Designing a minibinder against the cold shock-like protein CspD

The site on the bacterial cold shock-like protein CspD poses a problem of mixed chemistry. Aromatic side chains lie on its beta strands, with lysines, acidic residues and other polar groups around them. A binder has to cover the rings while giving any polar group it buries a replacement for the water it loses.

Target sequence: MATGIVKWFNNAKGYGFVTPDDGEQDVFVHFSAIEMDGYRTLKEGQRVEFEVEHGPKGLHAQNLHAAASAS

The starting design is a helical minibinder of 94 residues: GPSEKDILKPVVKDLMNRIAKKLLGKDTYKNVSELSEISKYMKKNPDKVIEEVKKKYKDNPDVRKIVKSLSGKQLWDKIMDAAGDVIEDFMNSN

This is the structural model for those sequences.
């Protein structure tokens, strides 16, 4: 389980990138990896929790969901 | 005939490779980290990306038709749609 911040996400095309809090490399997010009801959308700067899968092209997010507010 | 998507996708793929050369010193991008940097550049520089499409691909009559028929914002939206398709193909390739 990793945590991080959405770097950017294109809601129309359903893809984007997250920057892990403790990782060196950005992680690709496809909308199919987002675990939430209704709209699978993300906002720049949103905190997320996800699993990191190592693929041939780099890191993929899996089971991504919104993180609880730290406030 | 080919759709706007079929026309713009190879154009944007070539443009992303040109950006890879400019930003990374490489002929193309090879991984998620490089792709993230190229995409960030495009998103931060919409006017420059639009100008490159208009200028560098003007000899393609299909591209000329699309550029003439769309406003700057419409063209930008189509370019970013095509970039998404290029990215999806890259991530799904062997």
């Amino acid at each position: 389980m990793a945590t991080g911040i959405v770097k950017w996400f294109n809601n129309a095309k359903g893809y984007g990138f997250v920057t892990p809090d403790d990782g060196e490399q950005d992680v690709f997010v496809h909308f199919s990896a987002i675990e939430m009801d209704g709209y699978r959308t993300l906002k720049e700067g949103q905190r997320v929790e996800f699993e990191v899968e190592h693929g041939p092209k780099g890191l993929h997010a899996q089971n991504l969901h919104a993180a609880a507010s730290a406030s | 005939g080919p759709s706007e998507k079929d026309i713009l996708k190879p154009v944007v793929k070539d443009l992303m490779n040109r950006i890879a050369k400019k930003l990374l010193g490489k002929d193309t991008y090879k991984n998620v980290s490089e792709l993230s940097e190229i995409s960030k550049y495009m998103k931060k520089n919409p006017d420059k990306v639009i100008e490159e499409v208009k200028k560098k691909y003007k000899d393609n009559p299909d591209v000329r038709k699309i550029v003439k028929s769309l406003s700057g914002k419409q063209l930008w939206d189509k370019i970013m749609d095509a970039a998404g398709d290029v990215i999806e193909d890259f991530m799904n390739s062997n």

All structures and binding outcomes described here are computed by a model, and none has been measured.

Two binder helices form most of the starting interface. On helix 2, Val32, Leu35 and Ser36 meet target Phe17, and Ser39 rests against target Trp8. On helix 5, Ile87 and Met91 cover target Phe28, while Asp85 pairs with target Lys13.

1. If K30S is introduced into the binder, predicted binding stays about the same. This loop position only grazes target Lys57, whether it holds lysine or serine, so its length and charge seem to matter little. The starting design remains the best design so far.

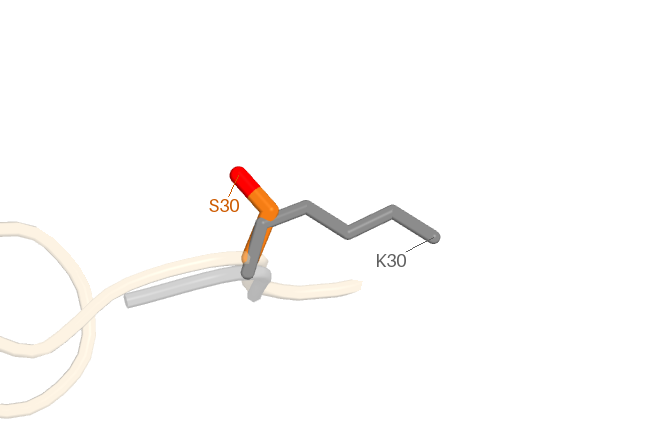
K30S, with no target residue near enough to draw; in the close-ups, the old side chain is gray, the new one orange and target residues blue. Each close-up shows one of several predicted models, with close polar atoms joined by dashes; the text goes by what most predictions agree on, which may be fewer bonds.

2. Our model suggests that K40G enhances recognition of the target. Lys40, on binder helix 2, brushes target Lys7 and Trp8, and glycine keeps only the light contact with Lys7. Nearby, binder Ser36 gains a backbone hydrogen bond with Lys7, while binder Ser39 hydrogen-bonds to Trp8 and binder Ile87 packs against it. Binder Glu37 loses its salt bridge to Lys7 but also escapes the like charge of target Asp26. Removing a long, positive side chain beside a target lysine may let the helix settle more comfortably. K40G is carried forward.

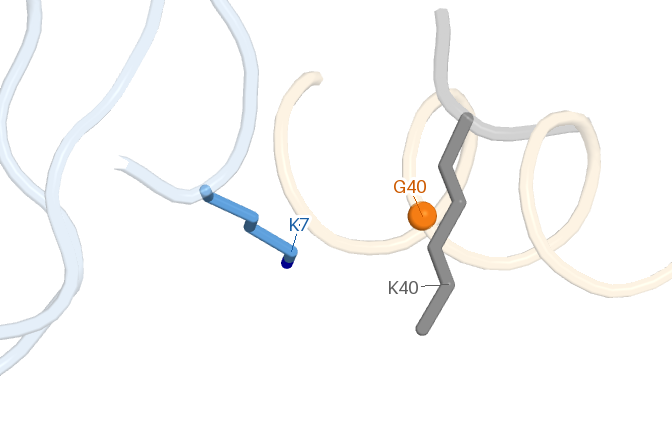
K40G beside target Lys7.

3. By the model's reckoning, the V32S variant is a weaker binder than the best design so far. Binder Val32 packs against target Phe17, Val27, Phe28 and Gly58. Serine keeps the backbone hydrogen bond to target Lys57 and adds a bond to the backbone of target Leu59, but gives up that packing. The hydrogen bonds just gained by binder Ser36 and Ser39 also disappear. In this setting the new polar contacts apparently do not repay the losses, and valine stays.

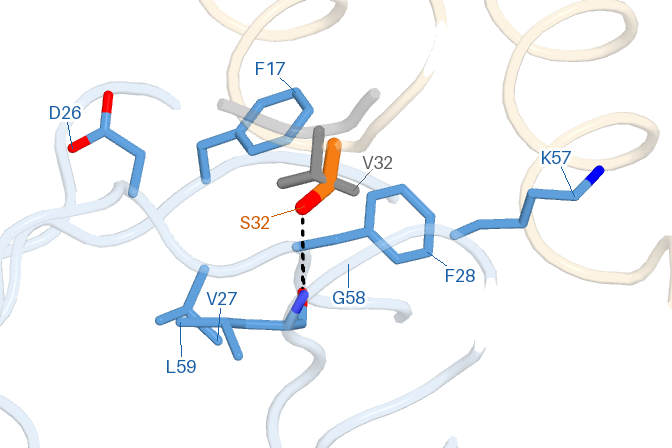
V32S among target Phe17, Val27, Phe28, Lys57 and Leu59.

4. Consider D6E, V32T and I87A together. They are predicted to hurt binding badly, and the model cannot place the binder reliably. Binder Asp6, on helix 1, has no lasting target contact, but binder Val32 and Ile87 both cover aromatic rings, the latter those of target Trp8, Tyr15 and Phe17. Shortening isoleucine to alanine plausibly uncovers those rings, although no single substitution can be blamed. All are dropped.

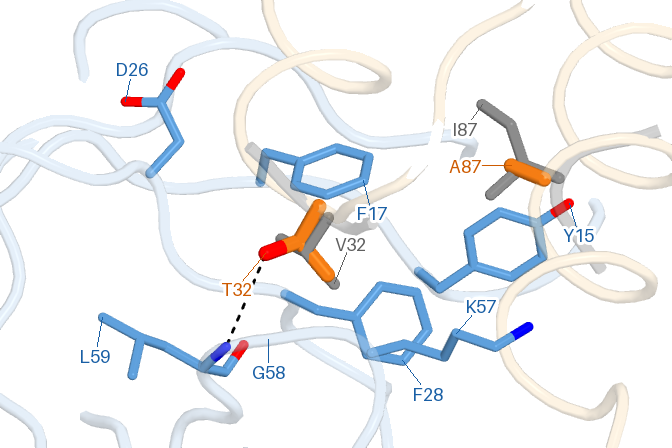
V32T and I87A with target Tyr15, Phe17, Phe28 and Lys57.

5. The V32I mutant looks like a wash in the prediction. Isoleucine keeps the packing on target Phe17, Phe28 and Gly58, and trades target Val27 for Lys57 and His60. There appears to be room for an extra carbon but no reward for it, so valine is retained.

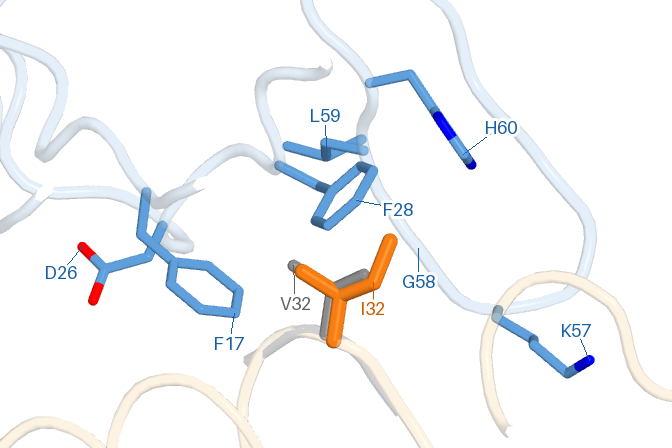
V32I with target Phe17, Phe28, Lys57, Gly58 and His60.

6. With S36Y, the design is predicted to bind far more weakly than the best design so far. Binder Ser36 sits against target Phe17 and Asp26 and hydrogen-bonds to target Lys7 and Asp26. With tyrosine, no dependable bound arrangement emerges. A large ring probably cannot fit where a small hydroxyl links these charged side chains. Serine stays.

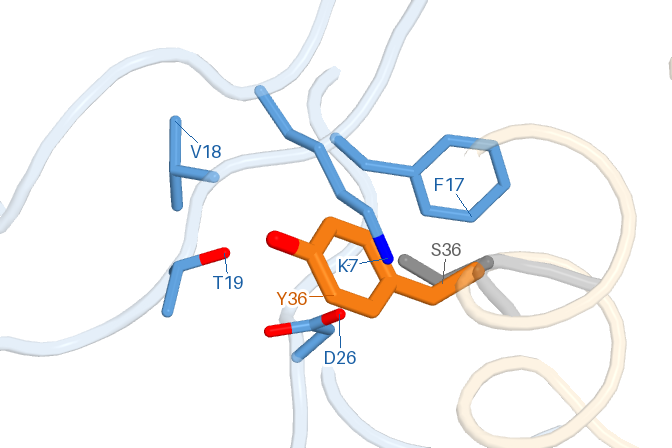
S36Y laid onto the earlier design's pose, with target Lys7, Phe17 and Asp26.

7. If Y41F is introduced, binding is expected to stay about the same. Neither ring at this helix 2 position makes a persistent contact with the target. The hydrogen bond from binder Ser39 to target Trp8 is lost at no evident cost, which suggests that it contributes little. The substitution is not kept.

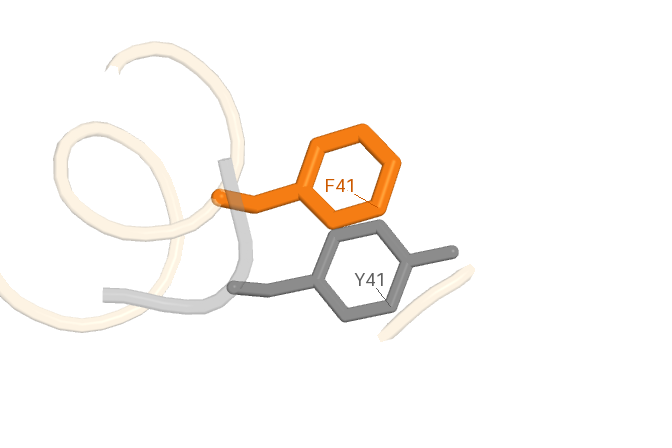
Y41F, with no target residue close enough to show.

8. Our model suggests that S33D makes little difference to recognition. On binder helix 2, aspartate rests against target Gln25 as serine does, and adds a hydrogen bond to the backbone of target Asp26. It also brings a negative charge near that acidic residue, so gain and penalty may cancel. Serine is retained.

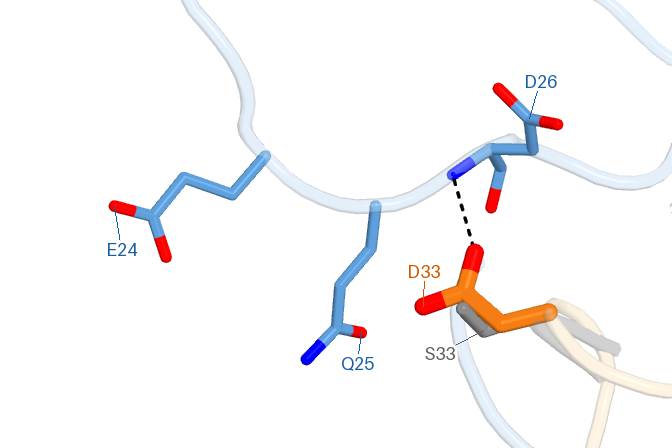
S33D beside target Glu24, Gln25 and Asp26.

9. By the model's reckoning, the design with D27S, S39G and V67A is a stronger binder than the best design so far. Binder positions 27, in a loop, and 67, on helix 4, make no lasting target contact before or after. At position 39, glycine gives up serine's packing and hydrogen bond with target Trp8 and only skims the ring. A backbone hydrogen bond to target Tyr15 passes from binder Gly84 to Met80. The contacts do not readily explain the gain; extra room beside Trp8 is one possibility, but the substitutions are not separated here. All three are carried forward.

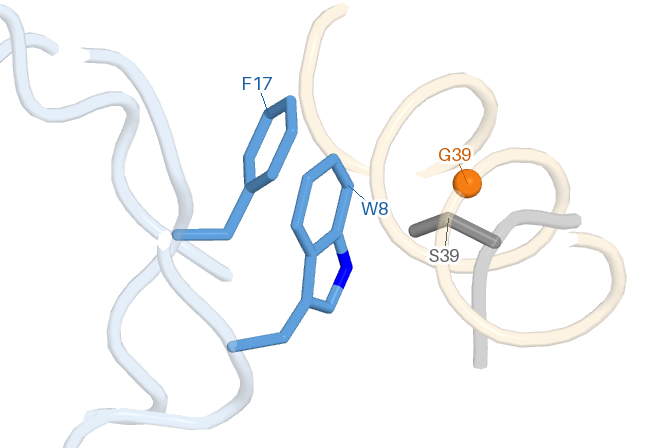
S39G with target Trp8 and Phe17.

10. Take E37M, I87V and S93T together. They hurt predicted binding. Binder position 37 only brushes target Lys7 with either side chain, and loop position 93 still hydrogen-bonds to target Lys57, now through backbone. The clearest change is at binder position 87, where the shorter valine leaves target Tyr15 and Phe28 and touches Trp8 instead. Poorer coverage of those rings is a plausible cause, though it is not isolated. The set is dropped.

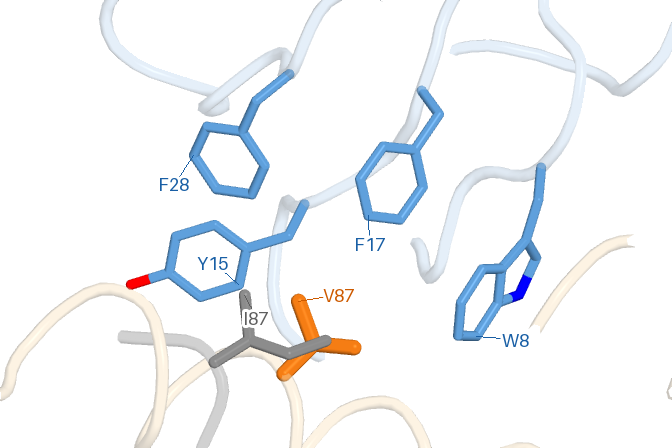
I87V among target Trp8, Tyr15, Phe17 and Phe28.

11. The G39N mutant looks like a large step backward in predicted binding. Asparagine packs against target Trp8, which glycine hardly reaches, but binder Val32 and Leu35 both lose their hold on target Phe17. The added bulk seems to prop helix 2 away from the strands, and a new salt bridge between binder Asp81 and target Lys13 does not compensate. Glycine stays.

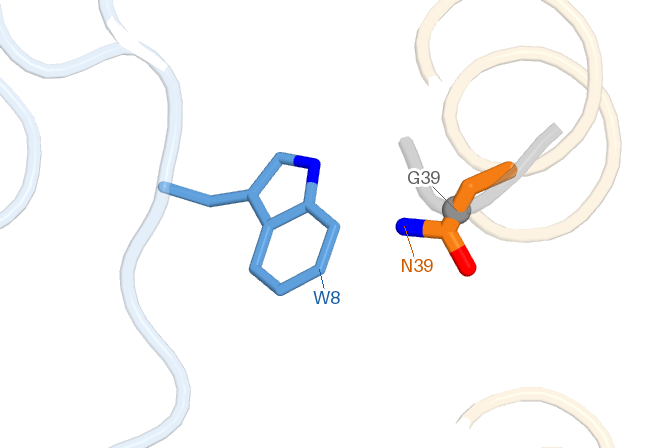
G39N beside target Trp8.

12. With E37Q, G39S and F90E, the design is computed to bind more weakly than the best design so far. Binder Gln37 remains at the fringe of target Lys7, and binder Ser39 recovers its contacts with target Trp8. On helix 5, Glu90 keeps a backbone hydrogen bond to target Lys57 but loses phenylalanine's packing there and forms no salt bridge. Binder Ile87 also leaves target Phe28. Either lost packing or renewed bulk at position 39 could be responsible, and none of these substitutions is kept.

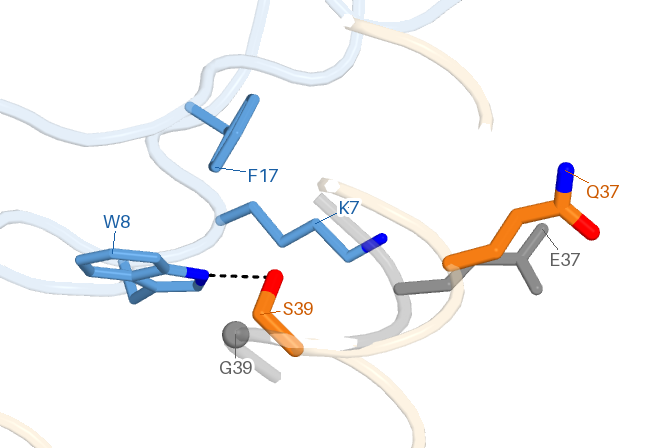
G39S and E37Q with target Lys7, Trp8 and Phe17.

13. If S36N is introduced, predicted binding weakens sharply, and the model finds no convincing complex. Asparagine can form hydrogen bonds, yet it does not stand in for serine between target Lys7, Phe17 and Asp26. Together with the tyrosine result, this suggests a tight limit on size that polarity cannot overcome. Binder Ser36 stays.

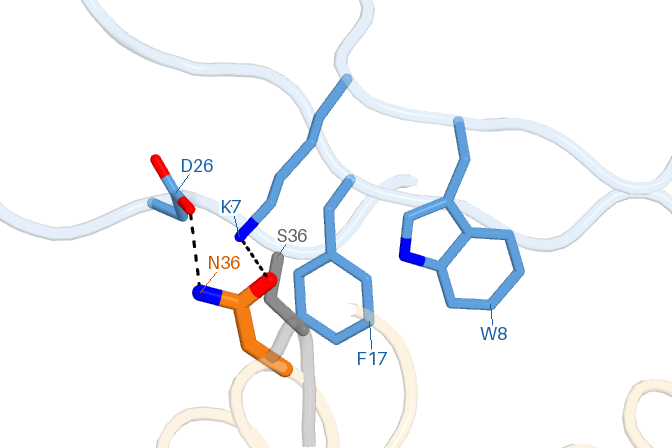
S36N with target Lys7, Trp8, Phe17 and Asp26.

14. Our model suggests that K43L hinders recognition of the target. Both side chains lie against target Trp8 from binder helix 2. Elsewhere, binder Glu37 regains its salt bridge to target Lys7, along with its closeness to the like charge of target Asp26. These contacts leave the loss unexplained, though lysine's flexible chain and positive tip generally suit a tryptophan ring. Lysine is retained.

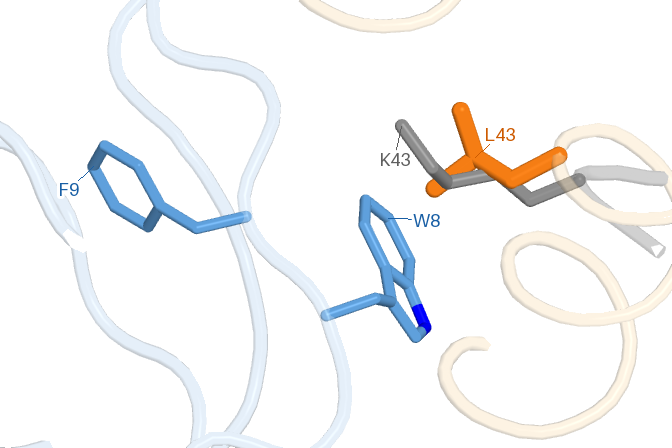
K43L beside target Trp8 and Phe9.

15. By the model's reckoning, the design with V32W, A83F and I87Y is a far weaker binder than the best design so far. Each new binder ring finds a partner: Trp32 meets target Phe17 and Phe28, Phe83 on helix 5 meets target Trp8, and Tyr87 meets target Tyr15 and Phe28. However, binder Leu35 comes off Phe17, and binder Met91 no longer packs against target Lys57. The combined bulk may spoil the fit of neighbouring residues. The set is dropped.

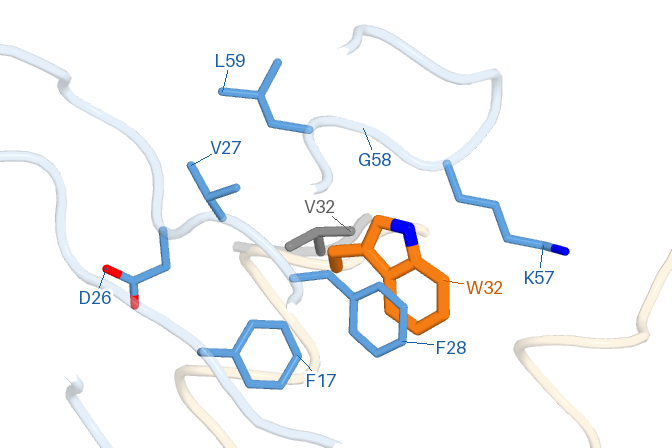
V32W among target Phe17, Phe28, Lys57 and Gly58.

16. Consider V32S again. It greatly helps predicted binding. Serine gives up valine's packing and keeps the backbone bond to target Lys57, as in design 3. This time it hydrogen-bonds to target Gln25 and the backbone of Asp26, as well as the backbone of Leu59. Binder Ser33 also reaches the Asp26 backbone, and binder Glu37 pairs with target Lys7. This sequence differs from design 3 only by D27S, S39G and V67A, which perhaps let helix 2 sit where the hydroxyl is better satisfied. The value of a substitution can thus depend on the rest of the binder. V32S is carried forward.

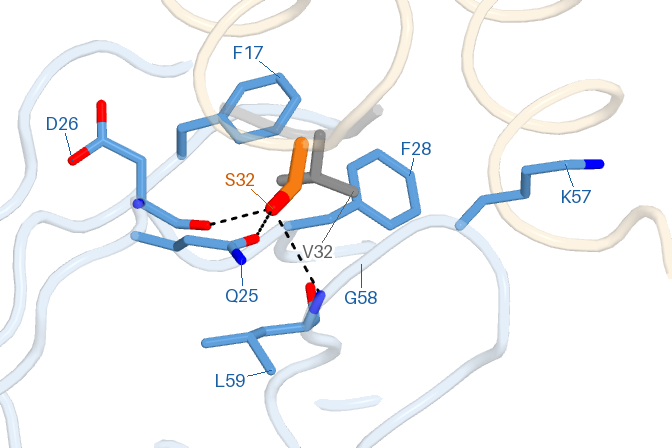
V32S with target Gln25, Asp26, Lys57 and Leu59.

17. The G84W mutant looks like a major setback in the prediction. Gly84, on binder helix 5, makes a backbone hydrogen bond with target Tyr15. Tryptophan keeps it and spreads across target Trp8, Phe9, Asn10, Lys13, Tyr15 and Gly16. Meanwhile, binder Ser32 loses its bonds to target Gln25 and Asp26, and binder Leu35 leaves target Phe17. The ring probably acts as a wedge, gaining local contact while displacing helix 2. Glycine stays.

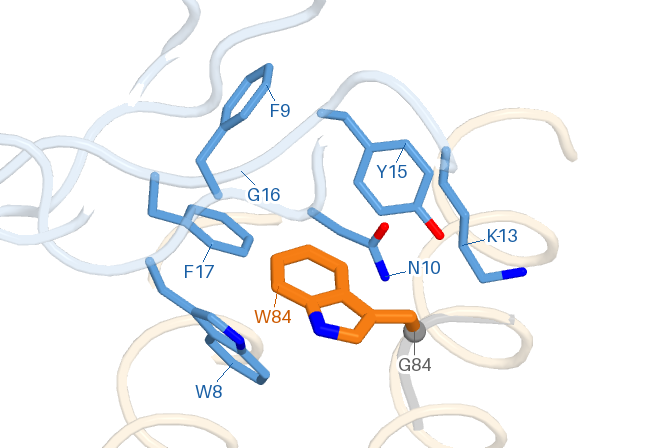
G84W, with the old binder laid onto the new pose, near target Trp8, Phe9, Asn10, Lys13 and Tyr15.

18. With K30N, the design is predicted to bind about as strongly as the best design so far. Asparagine, like lysine and serine in this binder loop, makes only glancing contact with target Lys57, so the position again appears tolerant. The substitution is not kept.

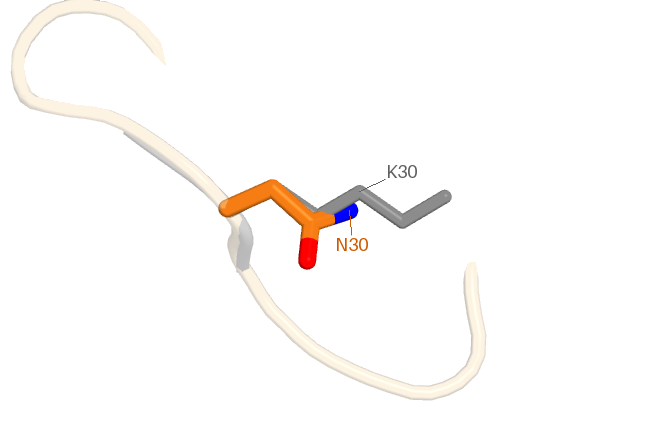
K30N, with no target residue near enough to appear.

The best design overall is design 16, which carries D27S, V32S, S39G, K40G and V67A. It is predicted to bind far better than the starting design, and the model is confident of its interface.

Final sequence: GPSEKDILKPVVKDLMNRIAKKLLGKSTYKNSSELSEIGGYMKKNPDKVIEEVKKKYKDNPDVRKIAKSLSGKQLWDKIMDAAGDVIEDFMNSN

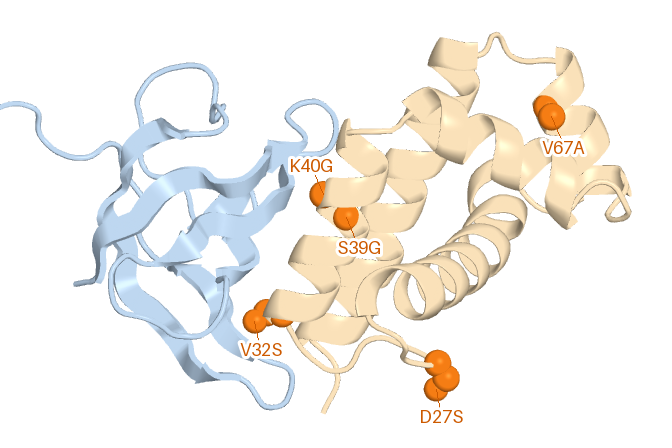
The final complex, with the target pale blue, the binder pale orange and side chains that differ from the start as orange spheres.

Against CspD, the predictions favor a binder that covers the aromatic rings with medium-sized aliphatic side chains. Binder Leu35 lies on target Phe17, binder Ile87 on target Tyr15, Phe17 and Phe28, and binder Met91 on target Phe28 and His60. Around them, binder Asp81 and Asp85 pair with target Lys13, binder Glu37 with target Lys7, and binder Lys44 with target Glu44, although none of these pairs is tested alone. Beside target Trp8, lysine is preferred to leucine at binder position 43.

Where the helices approach the target, the predictions favor small binder residues: serine at 36, and glycine at 39, 40 and 84. Serine is also favored at 32, but only in the setting where it reaches target Gln25 and Asp26. They argue against enlarging positions 36, 39 or 84 and, less certainly, against replacing Ile87. Above all, they disfavor added bulk that wins a local contact while pulling binder Leu35 off target Phe17.